# Designing a minibinder for an Actinomycetes thioesterase domain-containing protein

The target is a thioesterase domain-containing protein from Actinomycetes.

Target sequence: MTAADAAPATDDIASIEGIGAGTDHGDGDGDGDGVADADAVRLAAQINEARGEIERRMGILLTEASPERLVATMPVEGNRQPYGLLHGGASVVLAETLGSVGANLDAPPGSMAVGIEINASHHRSATSGTVTAVATRIRSGRTLVTYDIRITDDAGQVTCTCRLTCMIRSGLPTGAQEPLRT

Starting binder sequence: MYEIILYYKKKRRKVTLEELLETIREMLRDEKGKELYFILERGGAAHVMVRIYFDSKGKLKVKVYEAREIEDEEVKEILKKVMEAIKEELS

Co-folded model of the target and the binder:
């Protein structure tokens, strides 16, 4: 085997349609062990591989992902408003990212989730370091999925809380294009 | 400074750099078809995630995901030692 390079991503992370979607046993029963943690990190790595332009620019890094719970970090540096505090809108982008990922993991095969509303309350400024966001699913319905997102600073104090609502739709979102299939 | 959180064989544990390197060598020798992740944390926040795995063609891949371009010398040193251990084991 040849020596490996530290080159970034070569594998395509599917739009997550084959991961977690479409399989629900309800028999997960008493098996909430470290297996769940390993699957959550695997999904997070796959999603990081396919990070969009804004997530890369803002430094959003997922560390756990599942339809029920997601965790990501974002640096304050590079995301500051003019007076040097973390921009409130950056927190909203972070929240939108997590909730949208979660909703798309929740969506059945052949469907995808599109964010239709987000709200945010800003409780404390973040001045340096990193913020951590935790998204948890509030409800999964046939048409709508909702997430609660809490963002904390390095001291564990809440800086922002958000709620994201996504609509479940079949097919490609309006305006997004995949290469034409013939 | 940085804590190393290792995910391997469905277990999550905090490890030293030497334990990380030994686990990587073990994977490369005996555990083809497996994957290994580690996360570098400081202050409880993840800064880097690394995935080491063999693809479907049996080629070793190392993927590094970082929150931002890394300027931290400790992170660079850790990644350098990881790559050196990989090269040494595969030579």

All structures and binding outcomes here are computed predictions, not measurements.

## Variant 1

What does Ala45Tyr/Leu60Ile do to the starting binder?

Prediction: The pair is neutral, so the starting design remains the incumbent, the best so far. On binder strand 4, Ala45 packs against target Thr130. In a shifted pose, tyrosine instead meets target Thr73, Thr132, Asp153 and Asp154, hydrogen bonding to both aspartates' backbones without net benefit. Position 60 makes no steady contact either way.

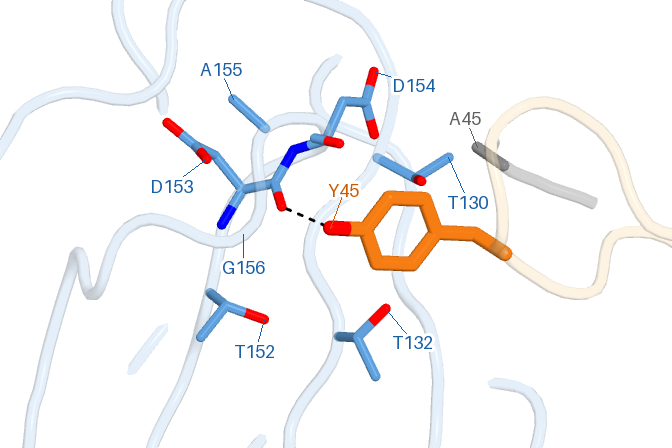
Ala45Tyr near target Thr130, Thr132 and Asp154, with the old side chain gray, the new one orange and target residues blue. These views use one predicted model apiece and draw its polar contacts as dashes; the discussion ignores those that don't recur across predictions.

## Variant 2

How does Val62Asn, on strand 5, fare?

Prediction: It ranks about level and is not kept. The pose shifts, but neither valine nor the polar asparagine steadily touches the target.

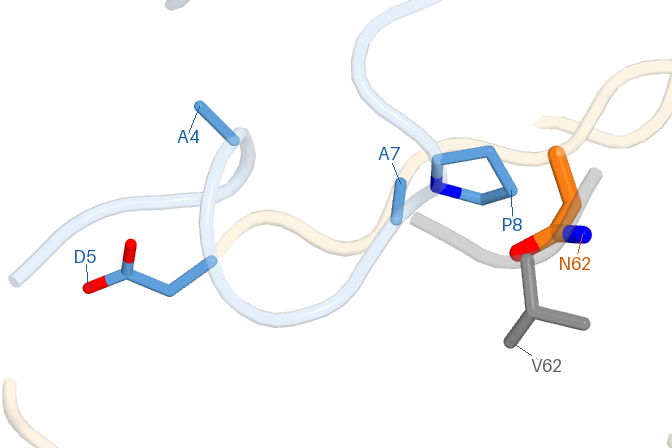
Val62Asn with target Ala4, Asp5, Ala7 and Pro8.

## Variant 3

What follows from Gly43Tyr/Lys63Trp?

Prediction: The variant ranks lower, with no reliable pose. The binder's loop residue Gly43 only grazes target Asp154, while its Lys63 packs and forms a salt bridge with target Glu49. Tryptophan cannot pair charges, a plausible cause, though the tyrosine may contribute.

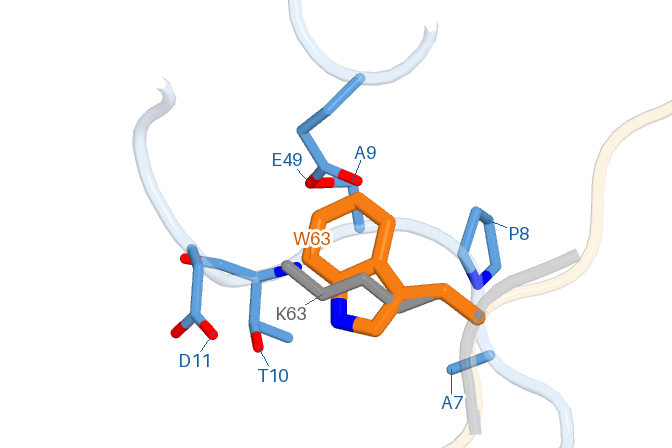
Lys63Trp, overlaid on the earlier pose, near target Thr10, Asp11 and Glu49.

## Variant 4

What is the effect of Lys59Met/Tyr65Arg, both on strand 5?

Prediction: The modelled interface deteriorates, and the binder's placement becomes uncertain. Binder Lys59 has no steady contact, but Tyr65 lies against target Ala45, Asn48 and Glu49 and hydrogen bonds to Glu49. Flexible arginine may be a poor replacement for that flat ring.

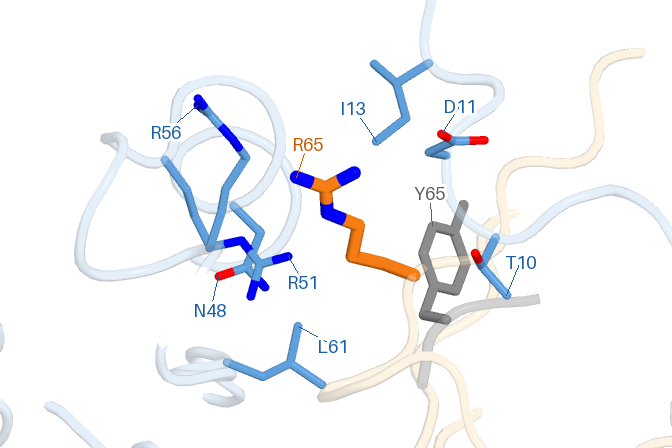
Tyr65Arg near target Asn48, Arg51 and Leu61.

## Variant 5

Where does Ile39Tyr/Tyr53Asn rank?

Prediction: It ranks lower and finds no dependable pose. Binder Ile39, on strand 3, packs against target Thr63, where a hydroxyl might be hard to accommodate. Binder Tyr53 has no steady target contact, but replacing it could unsettle the fold.

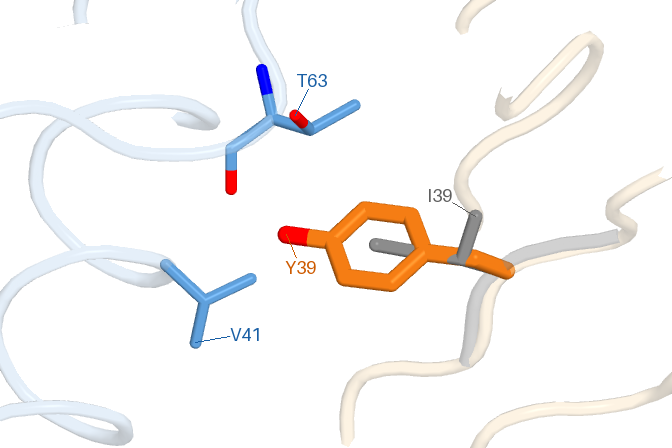
Ile39Tyr, overlaid on the earlier pose, beside target Val41 and Thr63.

## Variant 6

What happens with Met49His, on strand 4?

Prediction: This single substitution is deleterious, leaving the docking unresolved. Binder Met49 rests on target Ala45 and Thr63. Their methyl groups probably suit a pliable, nonpolar chain better than a rigid, polar ring.

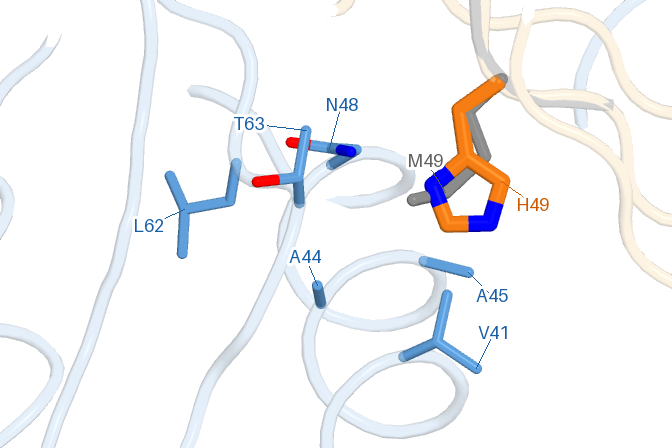
Met49His, overlaid on the earlier pose, near target Ala44, Ala45 and Thr63.

## Variant 7

How does Lys63Tyr/Leu90Ser compare with the incumbent?

Prediction: It ranks lower, without a trustworthy pose. Again an aromatic residue replaces the lysine that pairs with target Glu49, suggesting that the charge matters. Binder Leu90 has no steady target contact, though serine could weaken its helix.

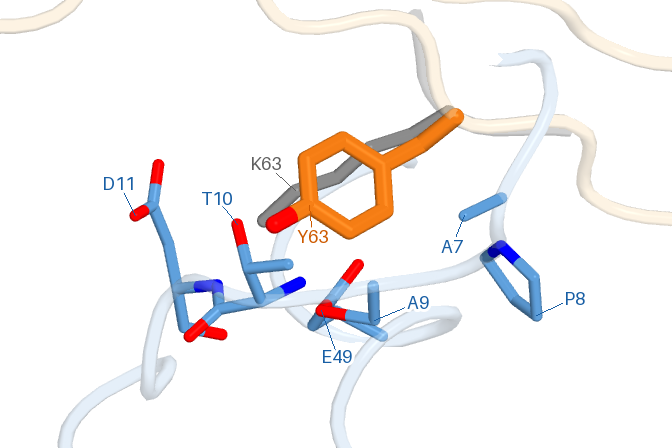
Lys63Tyr, overlaid on the earlier pose, near target Thr10, Asp11 and Glu49.

## Variant 8

What comes of Ala46Asp/Arg68Trp?

Prediction: The modelled interface deteriorates, and no clear pose emerges. Binder Ala46 packs on target Thr63 and makes a backbone hydrogen bond to Thr73, a close approach that may not suit a charge. Binder Arg68, in a loop, hydrogen bonds to the backbone of target Arg57, Met58 and Glu77, which tryptophan could hardly reproduce. Either substitution could be responsible.

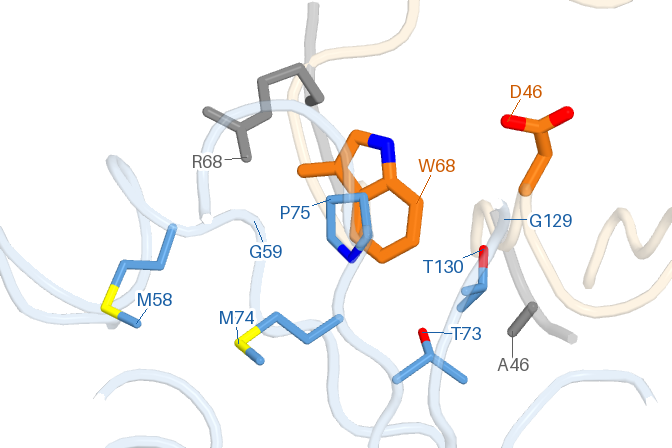
Ala46Asp/Arg68Trp, overlaid on the earlier pose, near target Met58, Gly59 and Thr73.

## Variant 9

What does Glu35Tyr/Ala46Val do?

Prediction: The pair is deleterious, with the binder's position left in doubt. Tyrosine removes the charge that binder Glu35, on strand 3, uses in a salt bridge with target Arg42. Branched valine may also crowd the backbone contact with target Thr73.

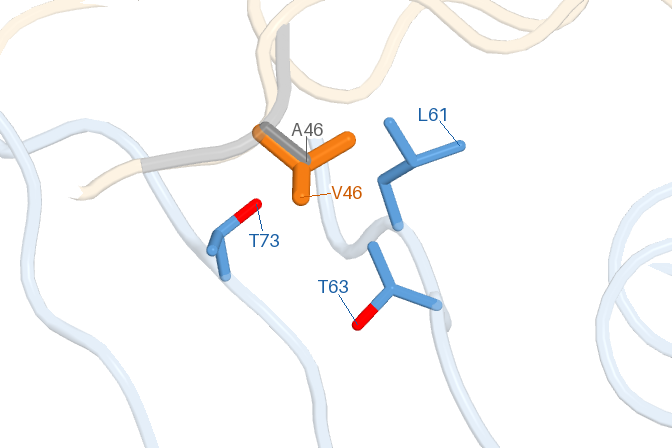
Ala46Val, overlaid on the earlier pose, beside target Leu61, Thr63 and Thr73.

## Variant 10

How does Ala46Gln/Lys87Leu fare?

Prediction: It ranks lower and lacks a convincing pose. Binder Lys87, on helix 2, makes no steady target contact, so suspicion falls on the glutamine. Charged, branched and polar replacements for Ala46 all accompany losses, suggesting limited room by target Thr63 and Thr73, although none is tested alone.

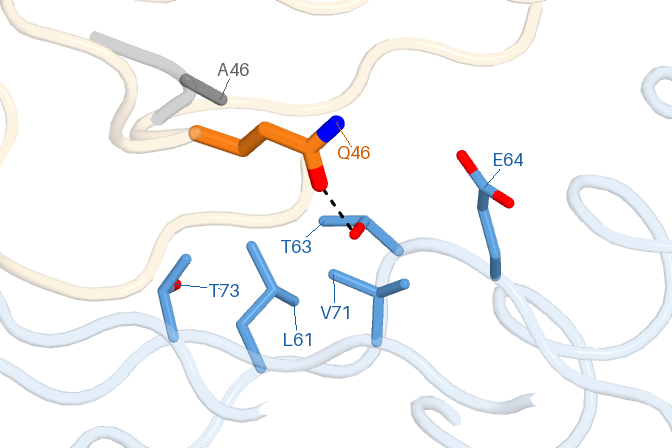
Ala46Gln near target Leu61, Thr63 and Thr73.

## Variant 11

What follows from Ile39Phe/Lys61Arg?

Prediction: The modelled interface improves, and this variant becomes the incumbent. Phenylalanine keeps isoleucine's contact with target Thr63 and adds Val41, plausibly covering more nonpolar surface without tyrosine's hydroxyl. Binder Lys61 only brushes target Thr10, and arginine has no steady contact.

The pose also shifts, which further blurs the credit. Binder Tyr7 gains target Ala36, while binder Lys10 leaves target Val35 and binder Met49 leaves target Thr63.

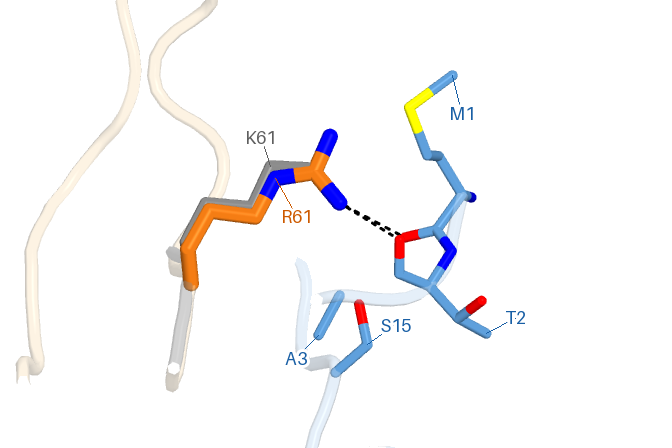
Lys61Arg, with the old binder overlaid on the new pose, near target Met1, Thr2, Ala3 and Ser15.

## Variant 12

What is the effect of Glu66Ile/Met83His?

Prediction: The variant ranks lower and is dropped. Binder position 66 only skims target Arg51 before and after, and the new His83 just brushes target Ile13. These faint contacts explain little, but the pose moves and binder Arg68 loses its hydrogen bond to the backbone of target Met58.

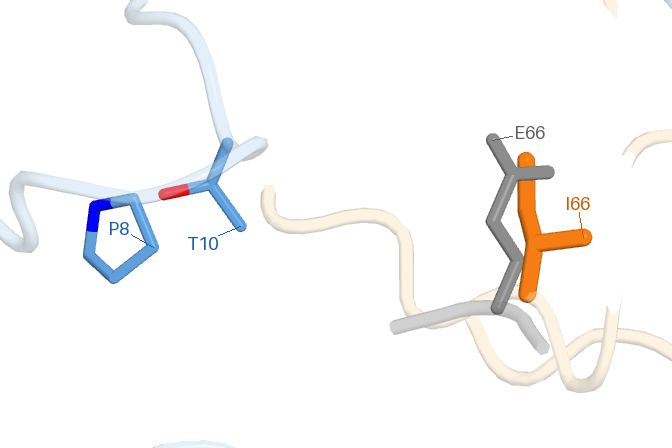
Glu66Ile with target Pro8 and Thr10.

## Variant 13

Where does Tyr37Ile/Lys76Leu rank?

Prediction: It ranks far higher and takes over as incumbent. On binder strand 3, isoleucine keeps tyrosine's packing against target Val41 and Arg42 but gives up Ala45. Position 76, on helix 2, has no steady contact either way.

In the shifted pose, binder Glu35 packs against target Arg42 and binder Met49 reaches target Ala44, while binder Tyr7 leaves target Ala36. The smaller isoleucine may let the sheet settle better on the target helix, though leucine could help through the fold.

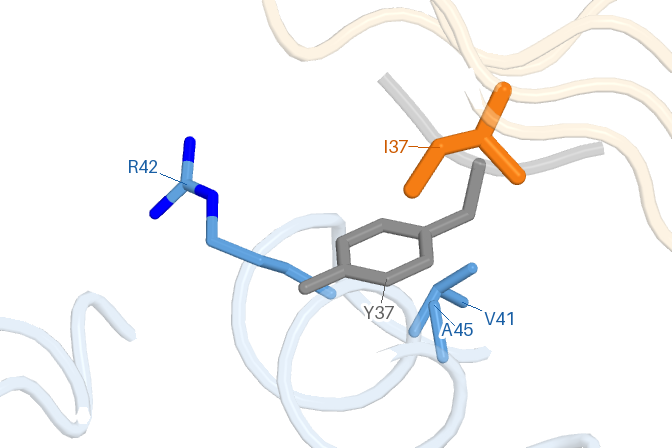
Tyr37Ile beside target Val41, Arg42 and Ala45.

## Variant 14

What comes of Gly43Lys/His47Gln?

Prediction: The pair is beneficial and is carried forward. Where glycine hardly reaches target Asp154, lysine packs against it, with a complementary charge. On strand 4, histidine only grazes target Leu61 and Thr130, whereas glutamine hydrogen bonds to Thr130. Either new contact could explain the gain.

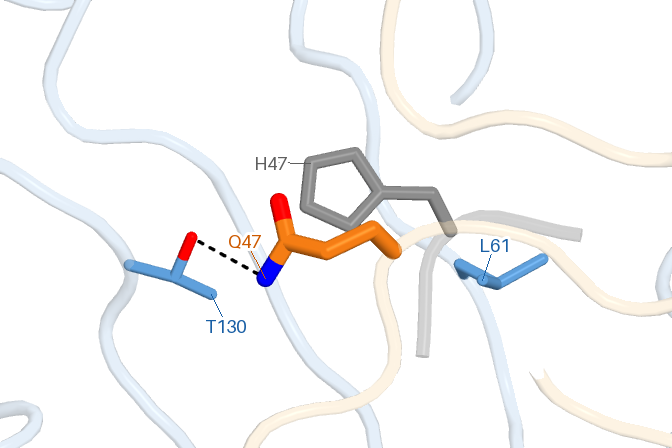
His47Gln beside target Leu61 and Thr130.

## Variant 15

How does Arg12Glu/Ala67Leu compare with the incumbent?

Prediction: The modelled interface deteriorates sharply, leaving no reliable pose. The binder's loop residue Ala67 sits against target Gly59 and Pro75, where leucine may be too bulky. Binder Arg12 scarcely touches target Gly34, but reversing its charge near an aspartate-rich stretch of the target could also hurt.

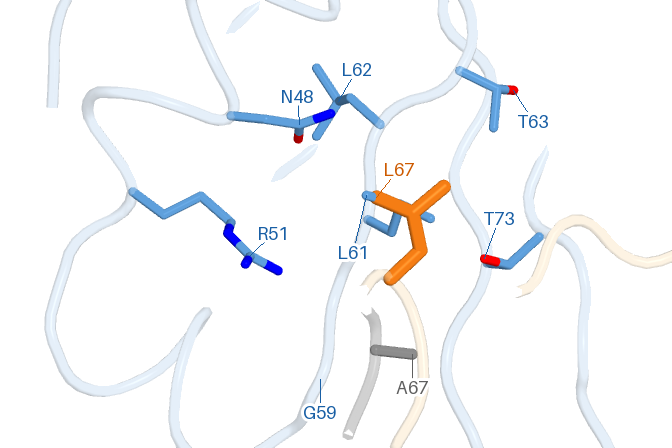
Ala67Leu, overlaid on the earlier pose, near target Arg51, Gly59 and Leu61.

## Variant 16

What does Ile37Gly/Phe39Ile do on strand 3?

Prediction: It ranks far lower, and the docking becomes uncertain. Binder Ile37 covers target Val41 and Arg42, and Phe39 covers target Val41 and Thr63. Shrinking both probably strips away central nonpolar packing, and glycine also tends to destabilize strands.

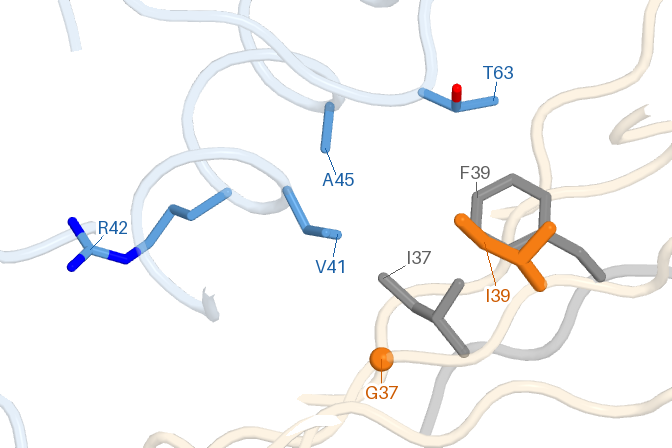
Ile37Gly/Phe39Ile beside target Val41, Arg42, Ala45 and Thr63.

## Variant 17

What follows from Arg12Tyr/Arg51Asn?

Prediction: The pair is strongly deleterious. On strand 2, tyrosine goes beyond arginine's faint touch on target Gly34 to pack against Ala36 and Val41. Asparagine removes the like-charge pairing of binder Arg51 with target Arg42 but makes no steady contact. The pose shifts, parting binder Ile37 from target Arg42 and binder Met49 from target Ala44, losses that may outweigh the gains.

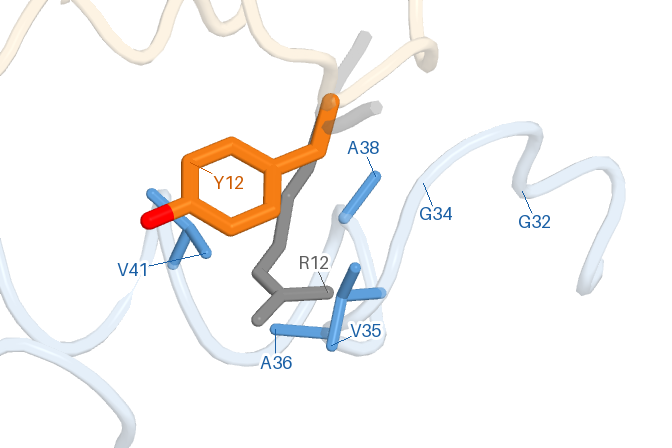
Arg12Tyr near target Gly34, Ala36 and Val41.

## Variant 18

What happens with Arg51Trp, on strand 4?

Prediction: It ranks higher and becomes the incumbent. Tryptophan removes the positive charge beside target Arg42 and packs against Arg42, Ala45 and Gln46. Unlike asparagine, it probably both relieves repulsion and fills the space along the helix.

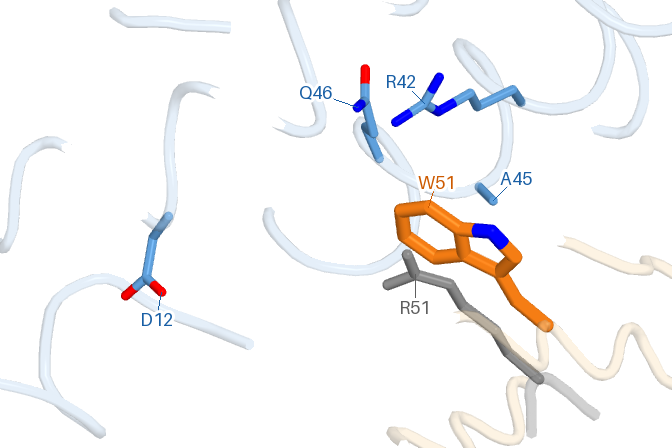
Arg51Trp near target Arg42, Ala45 and Gln46.

## The resulting design

Variant 18 is the best overall, ranking far above the start with a confidently predicted interface. It carries Tyr37Ile/Ile39Phe/Gly43Lys/His47Gln/Arg51Trp/Lys61Arg/Lys76Leu.

Final binder sequence: MYEIILYYKKKRRKVTLEELLETIREMLRDEKGKELIFFLERKGAAQVMVWIYFDSKGKLRVKVYEAREIEDEEVLEILKKVMEAIKEELS

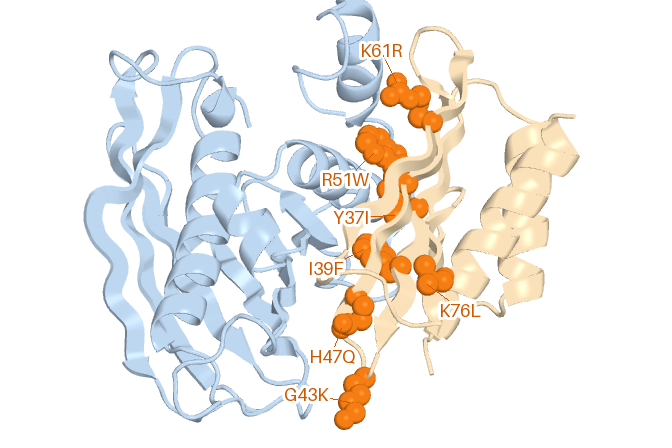
The final complex, with the target pale blue, the binder pale orange and side chains that differ from the start as orange spheres.

## What this target wants from a binder

The predictions favor a sheet that lays nonpolar side chains along the target helix from Val41 to Glu49. Binder Tyr7, Ile37 and Phe39 cover target Val41, with Phe39 also reaching Thr63. Flexible Met49 and broad Trp51 share target Ala45, and only these two positions have their preferences isolated by single substitutions.

Around that core, the predictions favor matched polar partners: binder Glu35 with target Arg42, binder Lys63 and Tyr65 with target Glu49, binder Gln47 with target Thr130, and binder Lys43 beside target Asp154. Small alanine appears to suit binder position 46, whose backbone bonds to target Thr73.

They disfavor histidine at binder position 49 and arginine at 51. Paired substitutions also caution against enlarging Ala46 or Ala67, shrinking Ile37 and Phe39 together, or replacing the salt-bridging residues with aromatics. Binder Asp55 still lies near the like-charged target Asp12, an untested place for improvement.